Designing an antibody Fv against an ASCH domain-containing protein

Our target is an ASCH domain-containing protein from unclassified Chloroflexota, possibly just one domain of it.

The target sequence: MAGRHQKYPPGSLVLLRQLDKTGNIATIWGGRVLKAAPEALTVLAIEMVYQRDEWHCIGEFRTITAPPHKEPYKWWFPRLLAPFEASDVDLKAVPVIQAALAGYEGQSAAA

The starting heavy and light chains, each numbered sequentially: VH: QVQLVESGPGRVKPSQTLSLTCTVSGDSVSNDDYFWNWIRQPAGKELEWIGRIASDGSTNYNPSLKSRVTISVDRSKNEFSLTLNSVTAADTAVYFCGRQTLTPAVDYWGQGTLVTVSS VL: AIQMTQSPSTLSASVGDRVTITCRASQDIMFFVAWYQQKPGKAPKLLIYDASFLQSGVPTRFSGSGSGTEFTLTISSLQPDDFASYYCQQGKNGLTFGRGTKVEIK

The two are predicted to dock like this:
């Protein structure tokens, strides 16, 4: 398979699993790919948690780069949110992310 | 194909240091998609996580063993190693090395090596 | 540290039975659970990750479910090859294994 830019084209929805450098789970991000470079993804992302069989968004959208520019060894794991690429649990995040993006982009356009 | 192979002495005397090496083939210990783990299992008993090392040398150890454990990586040999100090009979176990994914899960395991702590 | 309480410790079953093994985490770990099969004298084999995602090459009779603190591994129709020990593992903070469940022939 080719590099990152072919697996995650701009517009794709992803979940990003971010671990700290000792391998503990730090953050899960959900969002839309803005830019796919060979070594990194730029994602319009919001923190997400999974509780009681539902995904929830926490906080505000922000633009993140995975892996981060200043900490290139910080571990992360993108998952394309598409049939046959993601689990049923992952795919439950799609409508939640889409609704959150619609709200964010509607507010941005109105403002 | 990814393979992990443990090597080291099968017997260690009480109060001495246990040292094991895991040789990795089919992947690199410098691959930042994975963490490299040591796990042990006393005969007929549960699996116990010892600790892990990342490609950048960062370590995370089981708190119950932390005072006695060192894990290190040798990138030139594509190996990672375990040192366990001041061993007792309670440290007798099969020792496994393992490759950890970012899910996290251990997807490749070595075959295991028995280390017996006895006089 | 996050503890994993696995039950039962031993389970007797016949070929064709539906087998369910349970793990309870001492705190919320979302879905960061893996399940392993281990036969005597062998290394564990990864079956399930992310609570419900089947590892490549694992038969579809194995399934996992749960989130938060309660997780299950199910074998829908037990086969002769499935008599083994099974372990859950949390991965949110360090790794912690359950004590195992030995599935024995009835």
């Amino acid at each position: 398979m080719a590099g990152r830019h072919q697996k995650y084209p701009p517009g794709s929805l992803v979940l990003l699993r971010q671990l700290d450098k000792t391998g503990n789970i730090a953050t899960i991000w959900g969002g839309r790919v803005l830019k796919a470079a060979p070594e990194a993804l730029t994602v319009l992302a919001i923190e997400m948690v999974y509780q009681r069989d539902e995904w929830h968004c926490i906080g505000e959208f922000r633009t993140i780069t995975a892996p981060p520019h200043k900490e290139p060894y910080k571990w992360w794991f993108p998952r394309l949110l598409a049939p046959f690429e993601a689990s049923d649990v992952d795919l439950k995040a799609v409508p939640v992310i889409q609704a959150a993006l619609a709200g964010y982009e509607g507010q941005s356009a109105a403002a | 194909q990814v393979q992990l192979v443990e090597s080291g002495p099968g017997r260690v005397k009480p109060s001495q240091t246990l040292s094991l090496t895991c040789t990795v083939s089919g992947d690199s210990v410098s691959n930042d998609d994975y963490f490299w783990n040591w796990i042990r299992q006393p005969a007929g008993k549960e699996l116990e996580w010892i600790g892990r090392i990342a490609s950048d040398g960062s370590t995370n150890y089981n708190p119950s063993l932390k005072s006695r454990v060192t894990i290190s990586v040798d990138r030139s040999k594509n190996e990672f190693s375990l040192t366990l100090n001041s061993v007792t009979a309670a440290d007798t176990a099969v020792y496994f090395c393992g490759r950890q994914t970012l899910t996290p899960a251990v997807d490749y395991w070595g075959q295991g090596t028995l280390v017996t702590v006895s006089s | 540290a996050i503890q994993m309480t696995q039950s039962p410790s031993t389970l007797s079953a016949s070929v064709g039975d539906r087998v369910t093994i349970t793990c309870r985490a001492s705190q919320d770990i979302m879905f960061f659970v893996a399940w392993y099969q281990q036969k005597p004298g062998k290394a564990p084999k990864l079956l399930i990750y992310d609570a419900s995602f089947l590892q490549s090459g694992v038969p579809t009779r194995f399934s996992g479910s749960g989130s938060g603190t309660e997780f299950t591994l199910t074998i829908s129709s037990l086969q002769p090859d499935d008599f083994a020990s099974y372990y859950c593992q949390q991965g949110k903070n360090g790794l912690t294994f359950g004590r195992g469940t030995k599935v024995e022939i009835k």

No experiment stands behind what follows; the structures and binding outcomes are all predictions.

We begin with heavy Thr59Asn and light Asn93Thr. This binder is predicted to stick about as well as the starting design, which remains the running best. Heavy position 59 only grazes target Thr22 either way. Light Asn93 hydrogen-bonds to target Asn24, while threonine hardly reaches it, so that bond seems dispensable.

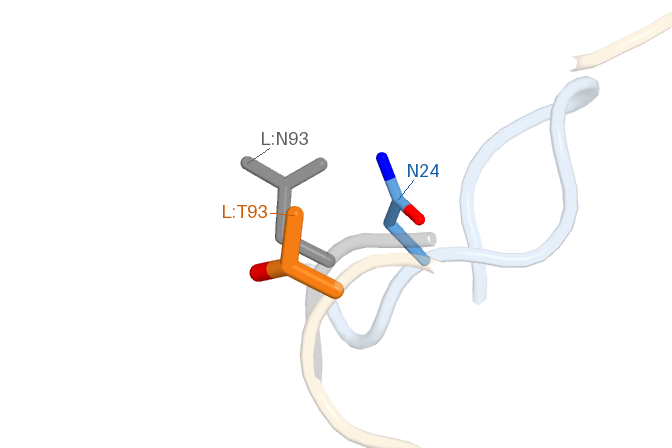
Light Asn93Thr beside target Asn24, with the old side chain in gray, the new one in orange and target residues in blue. These views use one predicted model apiece and draw its polar contacts as dashes; the text follows the consensus of the predictions, so the two can differ.

Next come heavy Ala54His and light Asp50Ala. Predicted affinity worsens sharply. In the running best, heavy Ala54 rests against target Trp75, and light Asp50 forms a salt bridge with target Arg17. The variant cannot be placed reliably on the target, so crowding by histidine and loss of the charge pair are only possible causes.

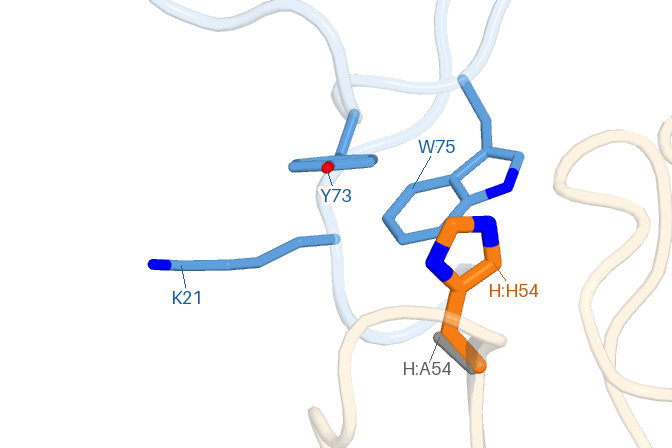
Heavy Ala54His laid onto the earlier design's pose, with target Lys21, Tyr73 and Trp75.

In comparison to the running best, the binder carrying heavy Arg52Gln and light Lys92Leu shows a large predicted loss of affinity. Heavy Arg52 hydrogen-bonds to target Asn24 and the backbone of target Thr22 and Gly23, while light Lys92 pairs backbone to backbone with target Ile25. Again no dependable complex emerges. Both substitutions remove a positive charge beside the same target loop, and either could be responsible.

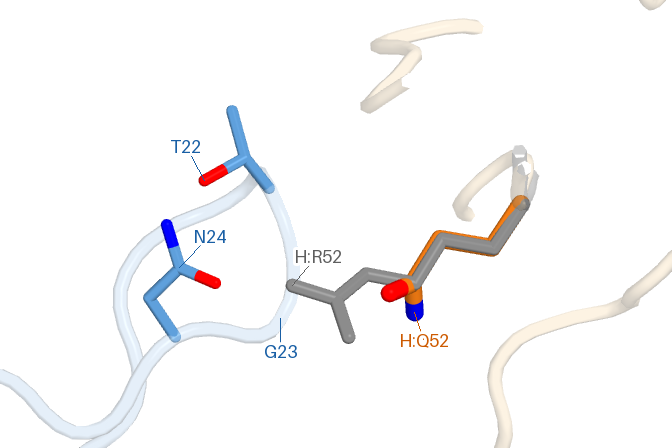
Heavy Arg52Gln with target Thr22, Gly23 and Asn24.

The binder bearing light Phe31Met and light Phe53Val is expected to stick about as well as the running best, and we keep neither. Methionine retains the contacts with target Trp55 and Val89 but gives up Tyr50. Valine stays against target Ser87 and leaves Arg79. Apparently neither aromatic ring is essential.

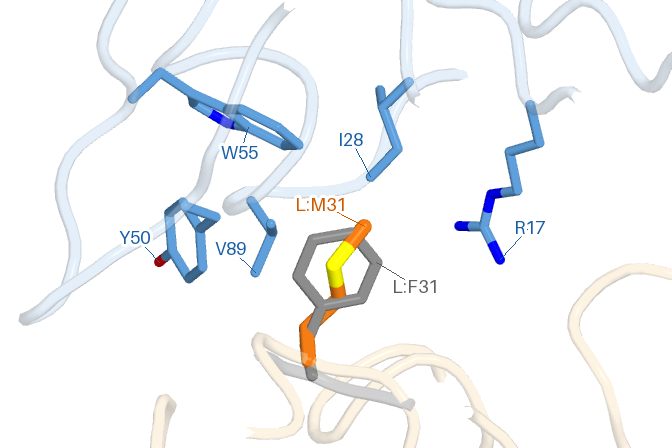
Light Phe31Met among target Arg17, Ile28, Tyr50, Trp55 and Val89.

Now we take heavy Asp33Met and heavy Ala54Tyr. Computed affinity worsens. Heavy position 33 moves from brushing target Trp75 to touching target Met1, and the tyrosine packs against and hydrogen-bonds to target Pro72 and Trp75. But heavy Phe35 exchanges target Trp75 for Lys21, and light Phe31 loses target Val89. Bulk at heavy 54 may displace other contacts, which would also fit the histidine result.

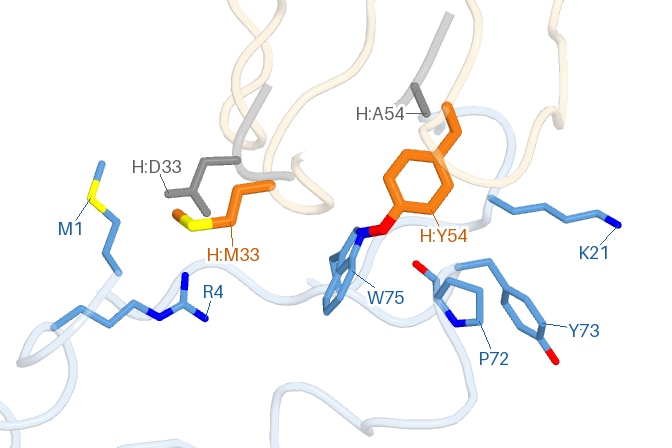
Heavy Ala54Tyr and Asp33Met with target Met1, Arg4, Lys21, Pro72, Tyr73 and Trp75.

With heavy Leu102Ala and light Phe53Thr, the binder shows a predicted gain in affinity and becomes the running best. Alanine keeps target Phe77 and releases Trp75; threonine keeps target Ser87 and releases Arg79. Elsewhere, heavy Asn60 and light Ser67 gain hydrogen bonds to the backbone of target Thr22 and Asp53, respectively, though some packing is lost. Smaller side chains may let the antibody settle differently, but we cannot divide the credit.

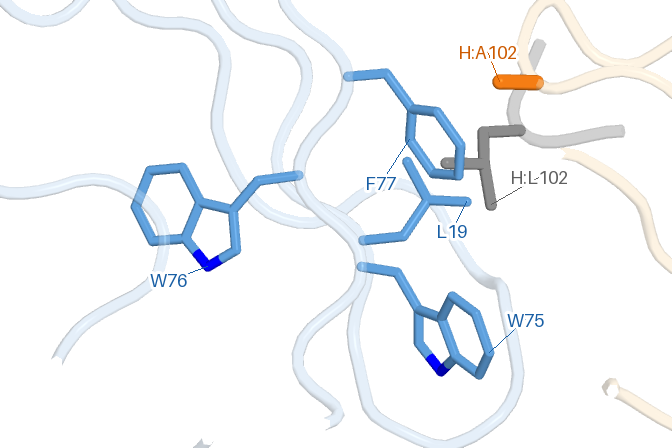
Heavy Leu102Ala with target Leu19, Trp75, Trp76 and Phe77.

The binder bearing heavy Ala102Leu and light Phe32Trp is predicted to stick worse than the running best. Leucine touches target Phe77 just as alanine does, and tryptophan adds target Arg17 to the existing contacts with Ile25 and Ile28. However, heavy Asp32 loses a salt bridge to target Arg4, and heavy Asn60 loses its hydrogen bonds to target Thr22 and Asn24. The added bulk may pull these polar partners apart.

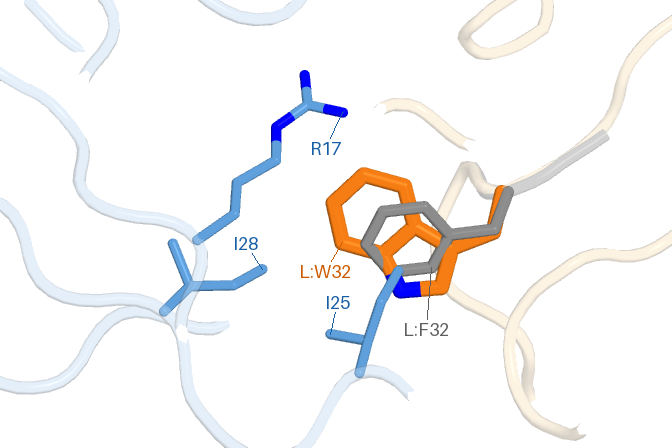
Light Phe32Trp with target Arg17, Ile25 and Ile28.

We turn to heavy Thr103His and light Asn93Tyr. Predicted affinity improves, and both join the running best. Histidine preserves the backbone hydrogen bond to target Arg17 and adds a bond to target Arg79, plausible because a neutral histidine can accept one from arginine. Tyrosine lies against target Asn24 without asparagine's hydrogen bond.

Around them, heavy Asp33 gains a salt bridge to target Lys7, the heavy Ala102 backbone bonds to target Arg17, and heavy Pro104 meets target Ile25. Some heavy-chain contacts with target Thr22 and Gly23 disappear. The benefit may come from either substitution or from this wider shift.

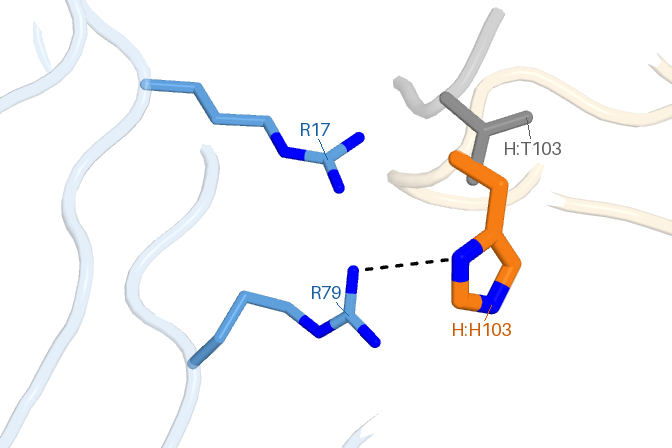
Heavy Thr103His with target Arg17 and Arg79.

Against this new running best, the binder carrying heavy Asn60His and light Met30Gly shows a large loss of computed affinity. Histidine keeps the bond to the target Thr22 backbone and adds packing there. Glycine, having no side chain, abandons methionine's hydrophobic contact with target Val49 and may loosen its own loop. Heavy His103 also loses target Arg79, and light Phe32 loses target Arg17, so the disturbance seems to spread.

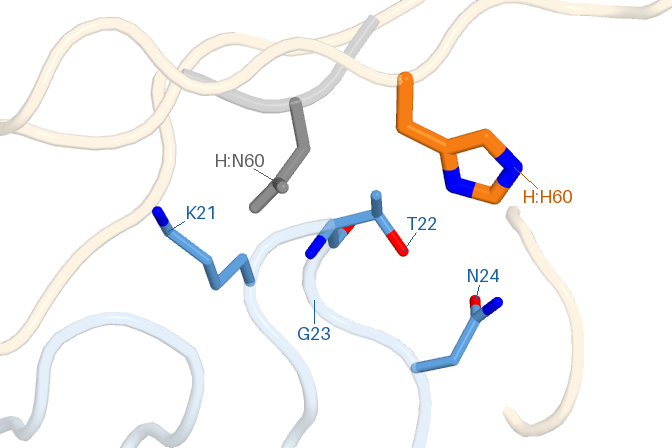
Heavy Asn60His with target Lys21, Thr22, Gly23 and Asn24.

The binder bearing heavy Ala102Leu and light Lys92Tyr is expected to stick far worse than the running best. Leucine preserves alanine's contacts with target Arg17 and Phe77. Tyrosine retains the backbone pairing with target Ile25 but replaces lysine's additional hydrogen bond with packing. The heavy chain regains contacts at target Thr22 and Gly23, while heavy Asp33, Phe35 and Pro104 lose target Lys7, Phe77 and Ile25, respectively. That looks like a partial return to the earlier fit.

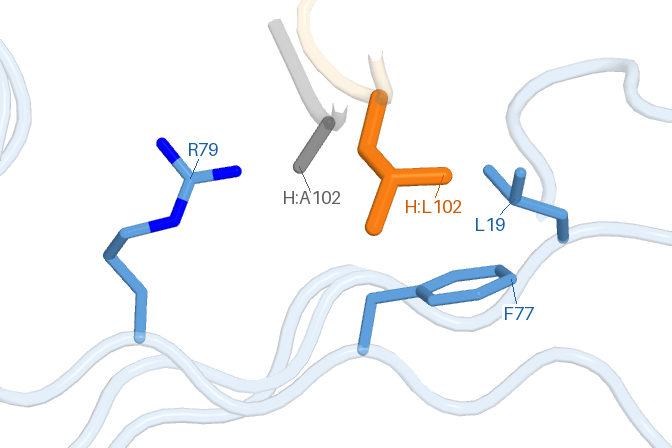
Heavy Ala102Leu with target Leu19, Phe77 and Arg79.

Here is heavy Ala102Leu paired with light Ser52Tyr. Predicted affinity falls steeply. Light Ser52 scarcely meets target Asp88 and Val89, whereas tyrosine packs against Val89 and hydrogen-bonds to target Tyr50 and Asp53. But heavy position 102 loses its backbone bond to target Arg17, and the salt bridge to target Lys7 goes too. Leucine recurs in these declines, which makes it a suspect, though it is never tested alone.

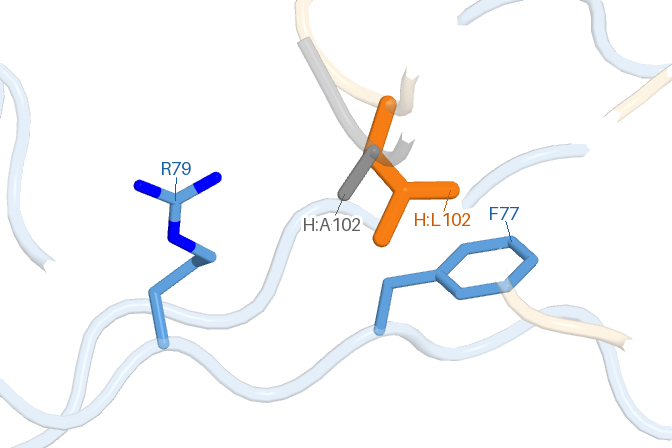
Heavy Ala102Leu with target Phe77 and Arg79.

The binder carrying heavy Ala102Trp and light Gly91Val shows a large predicted loss of affinity. Light position 91 only skims target Ile25 before and after. Tryptophan spreads across target Arg17, Phe77 and Arg79, but the hydrogen bonds from heavy positions 102 and 103 to those arginines vanish, along with the salt bridge to target Lys7. We can infer that a large side chain here competes with polar contacts, although valine may also strain a loop accustomed to glycine.

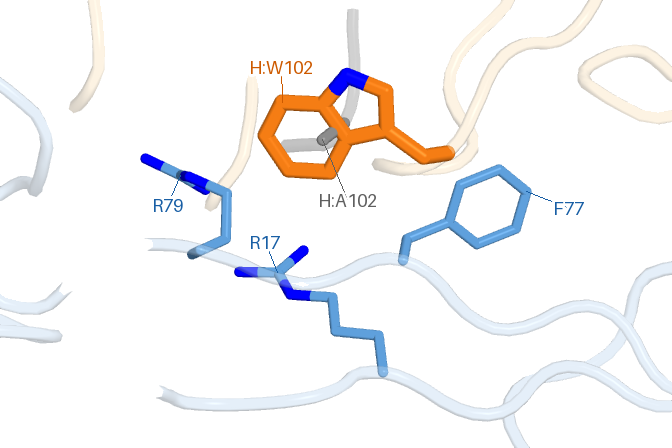
Heavy Ala102Trp with target Arg17, Phe77 and Arg79.

With heavy Asp33Pro and light Tyr93Phe, the binder is predicted to stick far worse than the running best. Heavy Asp33 forms salt bridges with target Arg4 and Lys7; proline cannot, and touches target Phe77 instead. Phenylalanine, lacking tyrosine's hydroxyl, drifts almost clear of target Asn24, and light Lys92 loses a hydrogen bond to target Ile25. Removing the charge is a plausible cause, consistent with the earlier methionine, but it is not isolated.

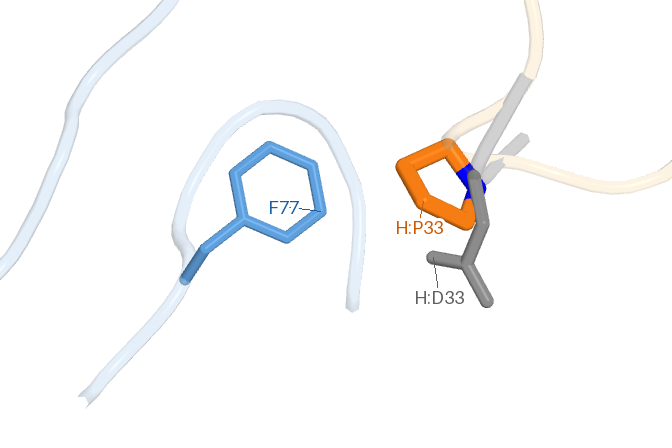
Heavy Asp33Pro with target Phe77, the old binder laid onto the new pose.

Now consider heavy Asp27Ser and heavy Asp56Asn. Computed affinity worsens. Neither position holds a lasting contact before or after, and heavy Phe35 loses target Leu19. The contacts offer little explanation, though removing negative charge could weaken longer-range attraction to the target's basic residues.

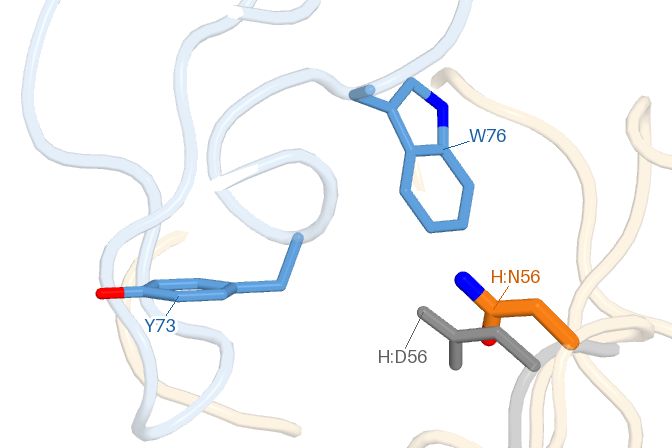
Heavy Asp56Asn with target Tyr73 and Trp76.

Compared with the running best, the binder carrying heavy Ser55Pro and light Ser52Asp shows a predicted loss of affinity. Proline makes a new contact with target Trp75. Aspartate, like serine, hardly touches target Asp88 and Val89, but it brings a negative charge near that acidic residue. Repulsion may contribute: light Thr53 loses its bond to the target Asp88 backbone. The salt bridge to target Lys7 also breaks.

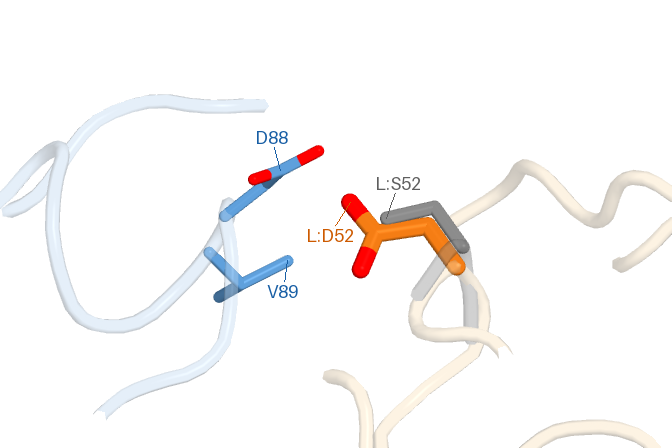
Light Ser52Asp with target Asp88 and Val89.

The binder bearing light Asp50Ser and light Ser52Met is expected to stick about as well as the running best, which stays in place. Serine gives up aspartate's salt bridges to target Arg17 and Arg79 and its hydrogen bond to Ser87, but also removes a like charge near target Asp90. Methionine packs against target Asp88 and Val89, and light Thr53 gains a bond to Asp88. Gains and losses may cancel, so the earlier decline with light Asp50Ala cannot simply be blamed on the missing salt bridge.

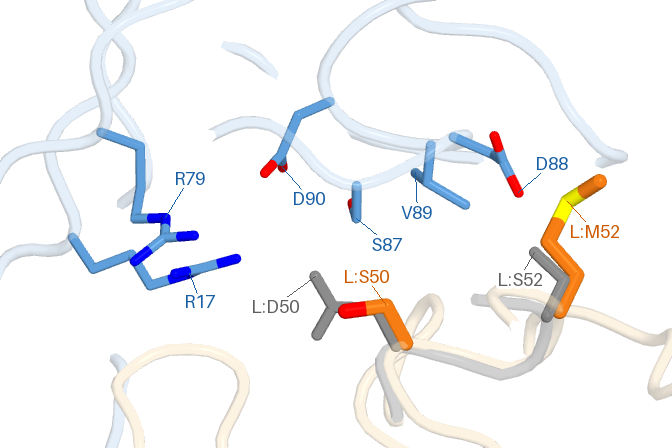
Light Asp50Ser and Ser52Met with target Arg17, Arg79, Ser87, Asp88, Val89 and Asp90.

The best design overall carries heavy Leu102Ala and Thr103His with light Phe53Thr and Asn93Tyr. It is predicted to bind far better than the starting design, with a confidently modelled interface.

Its sequence: VH: QVQLVESGPGRVKPSQTLSLTCTVSGDSVSNDDYFWNWIRQPAGKELEWIGRIASDGSTNYNPSLKSRVTISVDRSKNEFSLTLNSVTAADTAVYFCGRQTAHPAVDYWGQGTLVTVSS VL: AIQMTQSPSTLSASVGDRVTITCRASQDIMFFVAWYQQKPGKAPKLLIYDASTLQSGVPTRFSGSGSGTEFTLTISSLQPDDFASYYCQQGKYGLTFGRGTKVEIK

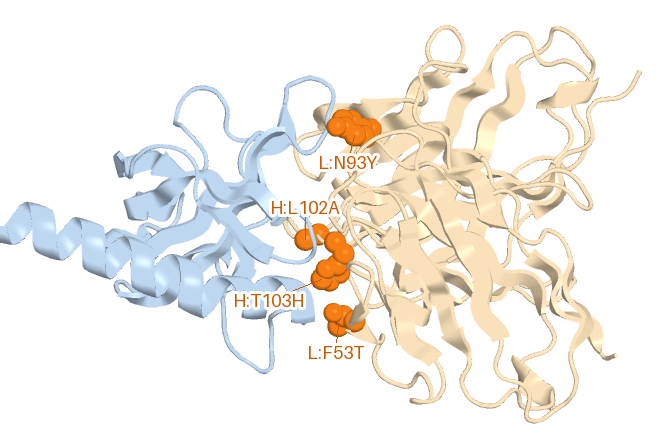
The whole final complex, with the target in pale blue, the binder in pale orange and side chains that differ from the start as orange spheres.

So what does this target want? Substitutions came in pairs, so these preferences are inferences. The predictions favor a small residue at heavy 102 against target Phe77, and histidine at heavy 103, with both backbones bonding to target Arg17 and the histidine reaching Arg79. They favor aspartate at heavy 33, facing target Arg4 and Lys7. Along the target loop from Thr22 to Ile25, they favor the hydrogen bonds of heavy Arg52, heavy Asn60 and light Lys92, with a tyrosine ring at light 93.

Hydrophobic side chains at light 30, 31 and 32 cover target Val49, Trp55, Val89 and Ile28, and methionine can serve at light 31. A small polar residue suits light 53, beside target Ser87 and Asp88. Light Asp50 pairs with target Arg17 and Arg79, yet serine is tolerated there when methionine occupies light 52.

The predictions discourage bulk at heavy 54 and 102, glycine at light 30, removing the heavy chain's aspartates, and adding negative charge beside target Asp88. Above all, they favor preserving the polar contacts across the interface over adding packing at any one spot.